# Substitutions in a minibinder against a polymerase beta nucleotidyltransferase domain-containing protein

The target was a polymerase beta nucleotidyltransferase domain-containing protein from the Microgenomates group.

Target sequence: MSPHLQSEVTSITRQLISKYRPVKIILFGSGARNDPHANDLDFLIIKNDVPNRSLDRMRQVRSLVQKKAAADFLIMTEFELQERISLQDPFALQITQHGQLLYG

Starting binder sequence: SRRRRIRRFIRRALRRFERFLRRIVSDPELRRRARRAFRRAFEEGDLELTDLIFAMSRIFGDPGLFAAIKRFLFKFFRALDQLEDELDDD

Computed backbone of the complex, before any changes:
Amino acid sequence: MSPHLQSEVTSITRQLISKYRPVKIILFGSGARNDPHANDLDFLIIKNDVPNRSLDRMRQVRSLVQKKAAADFLIMTEFELQERISLQDPFALQITQHGQLLYG
Amino acid sequence: SRRRRIRRFIRRALRRFERFLRRIVSDPELRRRARRAFRRAFEEGDLELTDLIFAMSRIFGDPGLFAAIKRFLFKFFRALDQLEDELDDD
């Protein structure tokens, strides 16, 4: 991962911790694999007190975070993530097994 | 109306999604499954990004292919969020 993407990960993470107050933040996708060609960042945010509708969650996070690089946010509750893990969902397992824990 | 504008946007997005799938997915059955999952998410009134992402992860096992699908879906949801915001301001 390039130095400016690494500094962007740090910046976004600090903003989320202070402004959104999540339980966990996990980086996944090409950024988590240190792909030198990665140009966007994928974050899984675990937070329990959130709207039911995923689009509303994404809207909240996008309104709070100032960013210079492309970043996508997926927001799940602890229960929602645990449900997917218990069903052995490949995406949930990949993020939790191969993602980079940034906070929590 | 608001409902009509969102419905029109989703129909256009489905056509764009189908063209995107033809470019990157060679298996027509996988294309049909992905298109069906996309359409179902909106026709049943439950527009859940999380559920759609997980549905695509079950359809596309290849990590690179799934990553491209995921990027398309996040772009689509960002565009939908912006449209809804513009319509709510009217």

All structures here were predicted, and every outcome was computed from the modelled interface rather than measured.

## E84R + D85L

We began on binder helix 4, where E84 formed a salt bridge with target R53 and D85 grazed target R59. Predicted binding was essentially unchanged, and the starting sequence remained the working design. The new arginine faced a like charge in R53, while the leucine rested against R59, so a penalty and a gain may have cancelled.

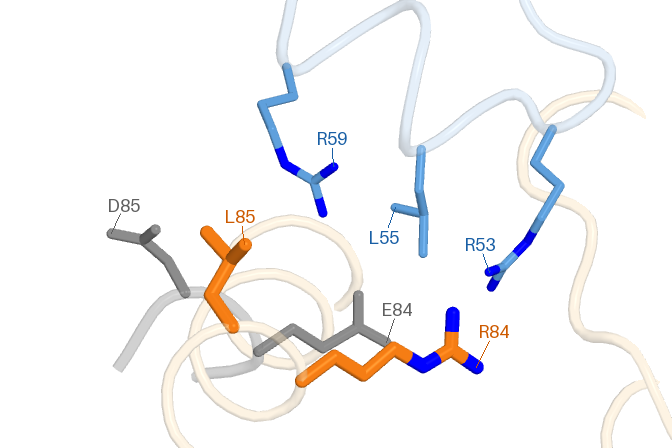
E84R + D85L, with old side chains in gray, new ones in orange, and target R53, L55 and R59 in blue. Here and below, any dashes link polar atoms that lie close in one sampled model; the description keeps to bonds found in a majority of the models.

## L47F + E48I

In the binder loop before helix 3, L47 had no lasting contact, while E48 hydrogen-bonded to target S54, including its backbone. The calculation disfavored this pair. Both new side chains only brushed S54, although the backbone of binder L49 gained a hydrogen bond to it. Losing the glutamate's hydrogen bonds was a plausible cause, but neither substitution was tested alone.

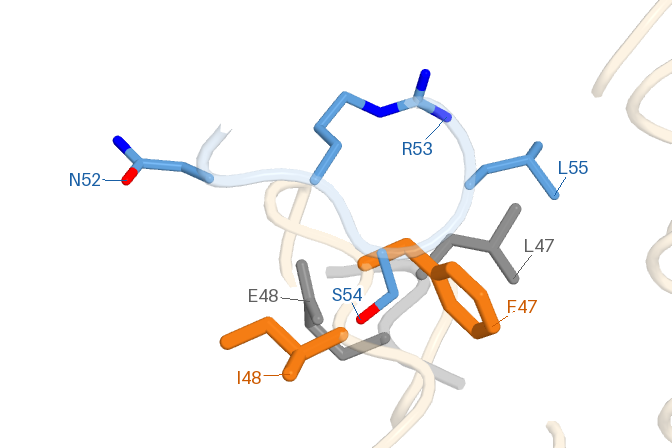
L47F + E48I beside target N52, R53, S54 and L55.

## F77M + R78Q + E84V

On binder helix 4, F77 lay against target L55 and M58, R78 paired with target D72 and leaned on R62, and E84 paired with target R53. The modelled interface deteriorated. Methionine kept only L55, both salt bridges disappeared, and binder L80 also lost L55. Binder L49 reached target M58, apparently too little to offset these losses.

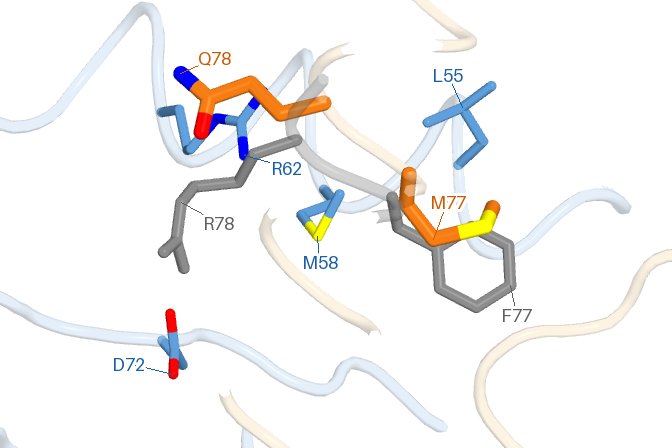
F77M and R78Q with target L55, M58, R62 and D72.

## L49K + F54R + F74I

On binder helix 3, L49 touched target L74, and F54 nestled among target M76, R84, D89, F91 and A92. On helix 4, F74 covered target D72 and F73. Predicted affinity was far lower with these replaced. The binder could no longer be placed reliably, so the likely explanation, lost hydrophobic packing, could not be checked against contacts.

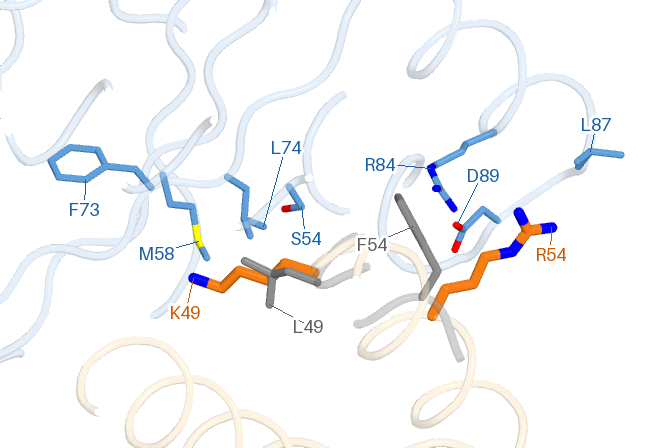
L49K and F54R with nearby target residues, including M58, L74, R84 and D89.

## F74L

This design changed only binder F74, whose ring lay over the target strand at D72 and F73. The modelled interaction got much weaker. Leucine held D72 but lost F73; elsewhere, binder L49 gained target M58 and binder E84 lost its bridge to target R53. Hydrophobicity alone seemed insufficient here, perhaps because a broad, flat ring covers the strand better.

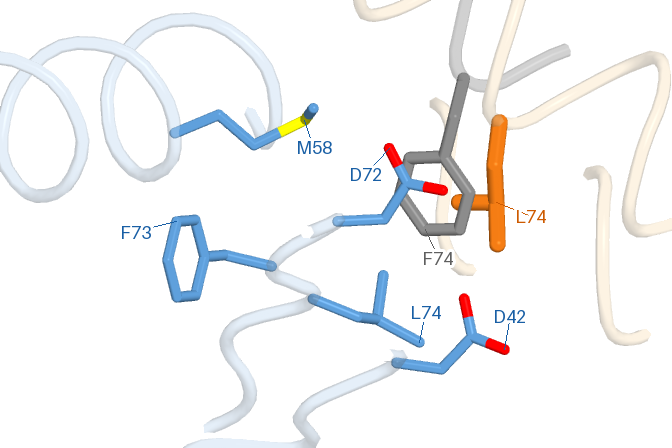
F74L near target D42, M58, D72, F73 and L74.

## E48Y + F54L + F74M

Binder E48 had hydrogen-bonded to target S54, F54 had filled the patch around target M76 and F91, and F74 had met target D72 and F73. The combination was strongly disfavored by the calculation, and no dependable binding arrangement emerged. Smaller nonpolar side chains may have been poor substitutes for the rings, though the loop substitution could also have contributed.

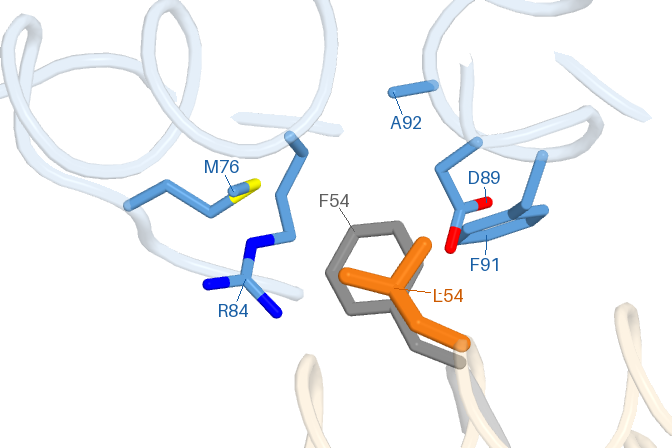
F54L among target M76, R84, D89, F91 and A92.

## L47I + E48V + F74K

Here binder L47, which had no regular partner, changed along with E48, the partner of target S54, and F74, the partner of target D72 and F73. Predicted binding was far weaker, and the binder's placement became uncertain. Lysine could in principle pair with D72, but that possibility apparently did not make up for the lost ring and hydrogen bonds.

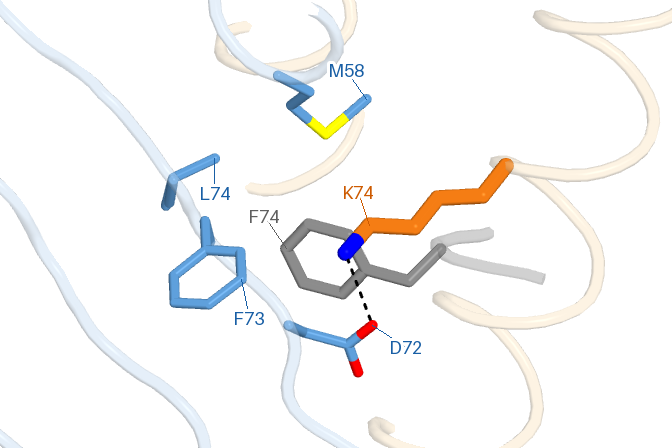
F74K beside target M58, D72, F73 and L74.

## R58W

R58, on binder helix 3, formed a salt bridge with target D89 while sitting near the positive charge of target R84. With tryptophan, predicted affinity was lower. The new side chain hydrogen-bonded to D89 and lay against target D89 and P90, and binder L49 gained target M58. The salt bridge was probably worth more than these additions, despite the neighboring repulsion.

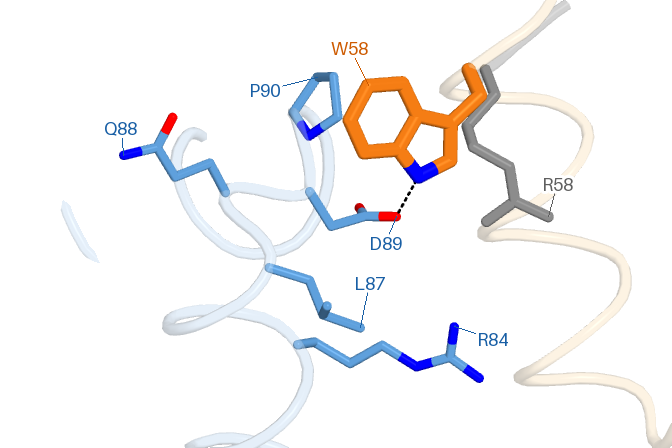
R58W with target R84, L87, Q88, D89 and P90.

## R71A

R71, on binder helix 4, made only glancing contact with target D40. The calculation was indifferent to its replacement, and the starting sequence stayed as the working design. Alanine made no persistent contact, suggesting that the arginine had contributed little.

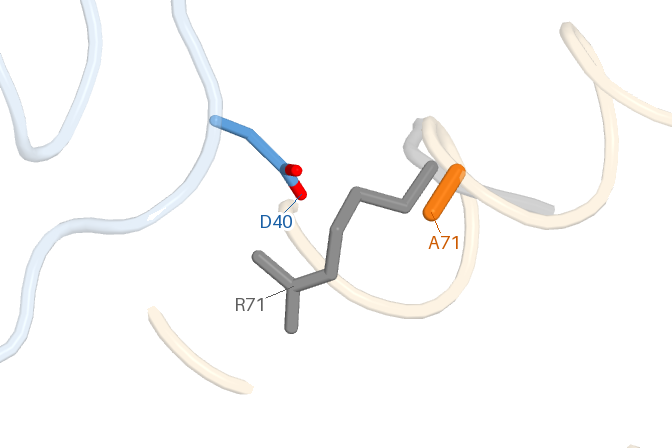
R71A opposite target D40.

## G61R

G61 sat in the loop between binder helices 3 and 4, without a consistent target partner. Predicted binding was stronger with arginine, and this became the working design. The arginine had no stable contact either, so the contacts did not explain the gain. Replacing a flexible glycine might have restrained the loop.

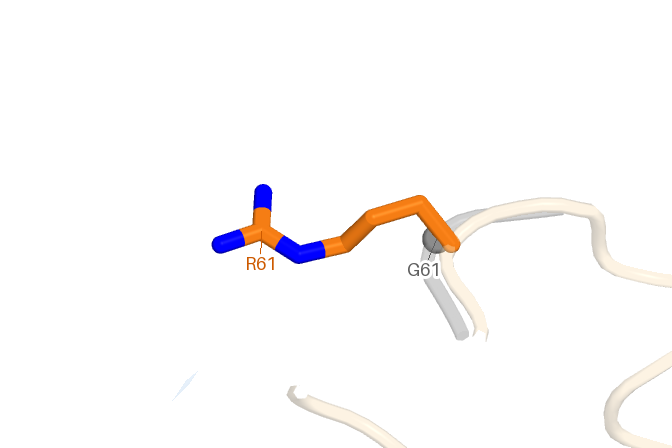
G61R, with no target residue close enough to be drawn.

## L80D

L80, on binder helix 4, rested against target L55. The modelled interface deteriorated sharply. Aspartate did not engage the target, binder F77 lost target M58, and binder E84 lost a salt bridge it had been making with target R59. Removing the leucine probably loosened the surrounding hydrophobic cluster.

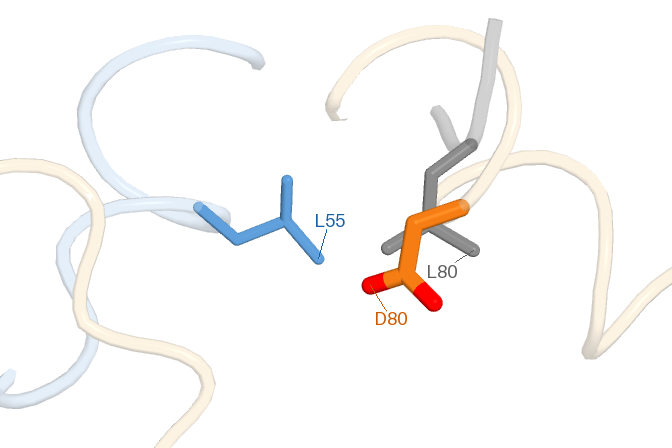
L80D next to target L55.

## F74A

This substitution reduced binder F74, which covered target D72 and F73, to a methyl side chain. Predicted affinity was much lower, and the prediction did not settle on a trustworthy complex. Together with F74L, this single substitution pointed to the ring as an anchor.

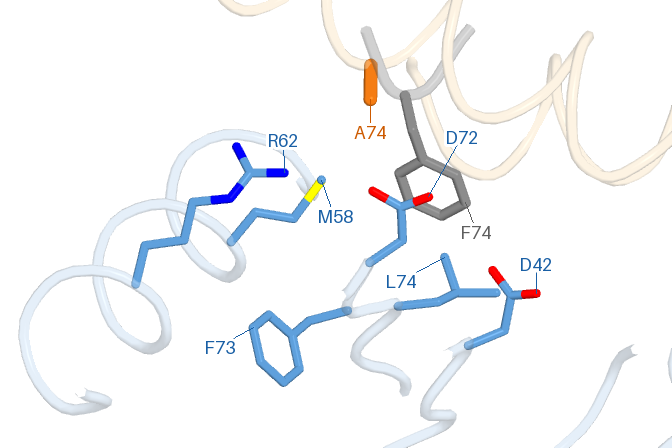
F74A with surrounding target residues, including D72, F73 and L74.

## F54D

Binder F54 occupied the patch formed by target M76, R84, D89, F91 and A92. The calculation strongly disfavored aspartate there. It touched only D89, a like charge, while binder S57 lost target F91 and binder K70 lost target F28. Binder R58 and D88 gained contacts, but lost packing and charge repulsion likely outweighed them.

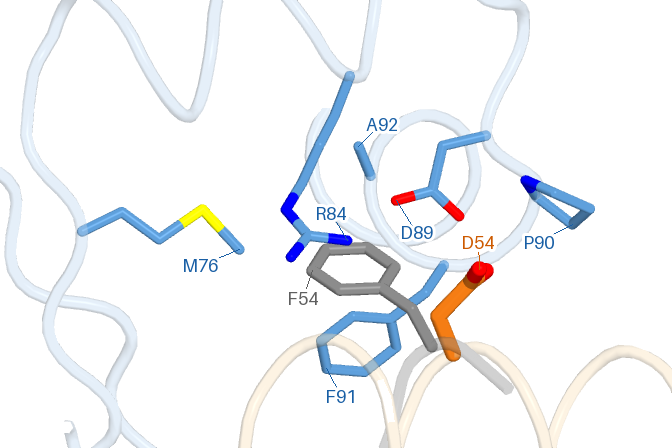
F54D among target M76, R84, D89, P90, F91 and A92.

## E48T + F77W

In the working design, E48 hydrogen-bonded to target S54, and F77 pressed against target L55 and M58. The modelled interaction got far weaker. Tryptophan kept both partners and added S54, but threonine only skimmed target N52 and S54, and binder T50 lost its hydrogen bond to S54. The shorter loop residue, the bulkier ring or both may have disturbed this polar site.

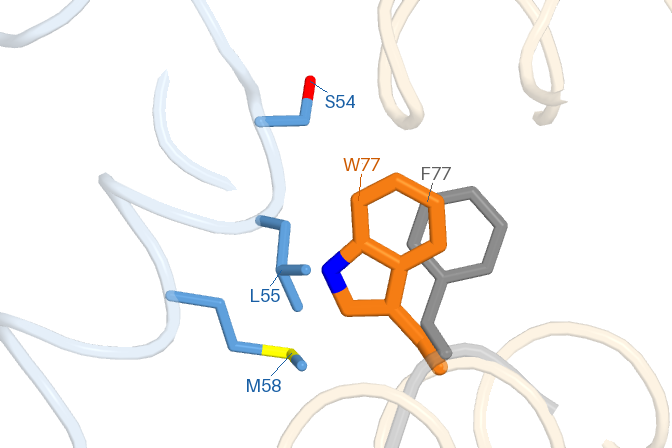
F77W against target S54, L55 and M58.

## R71K + D81L

On binder helix 4, R71 scarcely reached target D40, while D81 touched target L55 and formed a salt bridge with target R59. The modelled interface improved, and both substitutions joined G61R in the working design.

Lysine formed a salt bridge with D40, and leucine settled against target L55, M58 and R59. Binder D85 took over the bridge to R59 and binder R58 gained target P90, although binder T50 lost its hydrogen bond to target S54. The design seemed to extend the hydrophobic cluster without leaving R59 unpaired, but the two substitutions' contributions could not be separated.

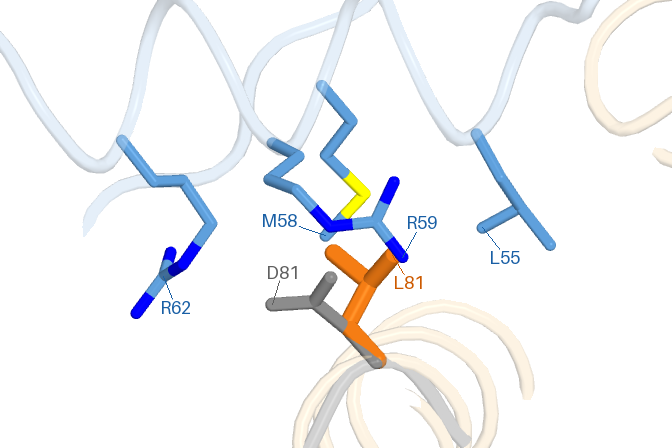
D81L with target L55, M58, R59 and R62.

## K70R + Q82D + D85I

On the same binder helix, K70 touched target F28 and paired with target D42, Q82 had no regular partner, and D85 paired with target R59. Predicted affinity was higher, and all three substitutions were carried forward.

Arginine preserved the lysine's contacts, aspartate formed a salt bridge with target R62, and isoleucine lay along R59. Binder R78 no longer crowded R62, binder L81 exchanged target L55 for R62, and binder I53 and F74 both reached target L74. Giving R62 an acidic neighbor in place of a basic one may have helped, though no design isolated that change.

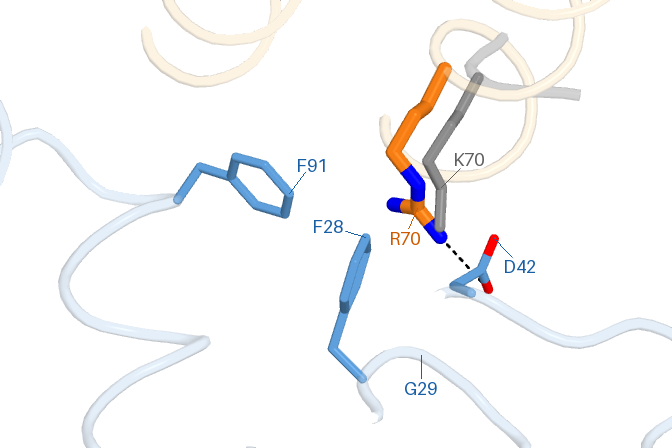
K70R near target F28, G29, D42 and F91.

## E18A + V25A + E48Q

Binder E18, on helix 1, and V25, in a loop, had no sustained target contact, whereas E48 hydrogen-bonded to target S54. The modelled interaction stayed about as strong, so the working design was retained. Glutamine kept the S54 bonds and added the backbone of target N52, while binder E84 lost touch with target L55. Hydrogen bonding appeared to matter more than charge at position 48.

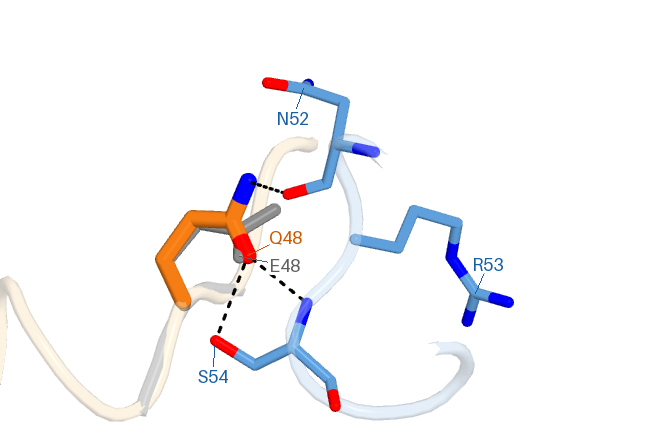
E48Q beside target N52, R53 and S54.

## L80N

Binder L80, still against target L55, was replaced with a neutral polar residue. Predicted binding was much weaker. Asparagine found no lasting partner, and binder I53 and F74 lost target L74. Around the binder loop, D46 reached target R53, and backbone hydrogen bonding to target S54 shifted from L49 to T50. Since aspartate had fared similarly, the missing hydrophobic side chain was a likelier cause than charge.

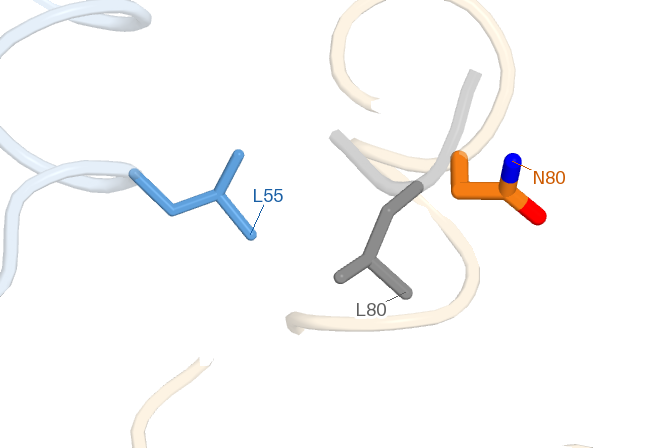
L80N next to target L55.

## R4E + E48Q

This design reversed the charge of binder R4, a helix 1 residue without a stable target contact, and again altered E48, the partner of target S54. Predicted affinity hardly moved, and neither substitution was kept. The new glutamate stayed unengaged, glutamine again bonded to target N52 and S54, and binder E84 again lost target L55. This supported the idea that an amide could replace the acid at position 48.

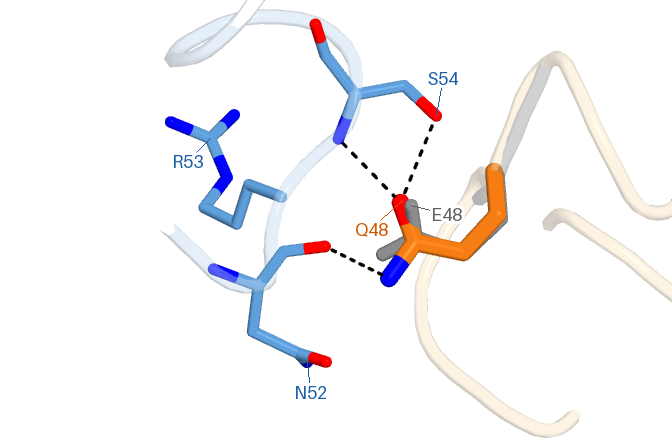
E48Q with target N52, R53 and S54.

## G61R + K70R + R71K + D81L + Q82D + D85I

The best design overall carried these six substitutions. Its predicted binding was far stronger than that of the starting sequence, and its interface was modelled with confidence.

Final binder sequence: SRRRRIRRFIRRALRRFERFLRRIVSDPELRRRARRAFRRAFEEGDLELTDLIFAMSRIFRDPGLFAAIRKFLFKFFRALLDLEIELDDD

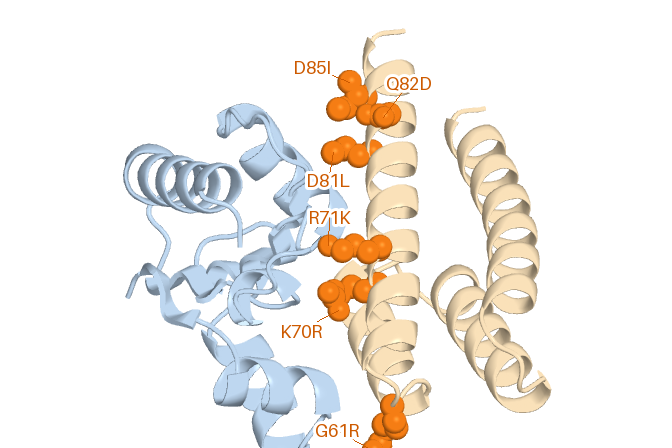
The whole final complex, with the target in pale blue, the binder in pale orange, and side chains that differ from the start as orange spheres.

The predictions favored a hydrophobic core spread across binder helices 3 and 4. Single substitutions gave the clearest support to phenylalanine at 54, against the target patch around M76 and F91, phenylalanine at 74, over target D72 to L74, and leucine at 80, against target L55. Binder F77 and L81 extended that surface over target M58, and I85 lay on target R59, although these positions were only changed in combination with others.

Around the core, the calculation favored complementary polar groups. Binder position 48 accepted glutamate or glutamine for hydrogen bonding to target S54. Among the binder's basic residues, R58 met target D89, while R70, K71 and R78 faced the acidic patch of target D40, D42 and D72. Its acidic D82, E84 and D88 met target R62, R53 and R59, respectively. Arginine was also favored at binder position 61; it touched target P90 in the final model, though not when first introduced.

The predictions argued against shrinking the ring at binder position 74, putting an acid at 54, making 80 polar, or trading the salt bridge at 58 for aromatic bulk. Combinations that replaced F77, or put anything tried other than glutamine in place of E48, were also disfavored. The favored designs kept the hydrophobic anchors intact and built packing and charge pairs around them.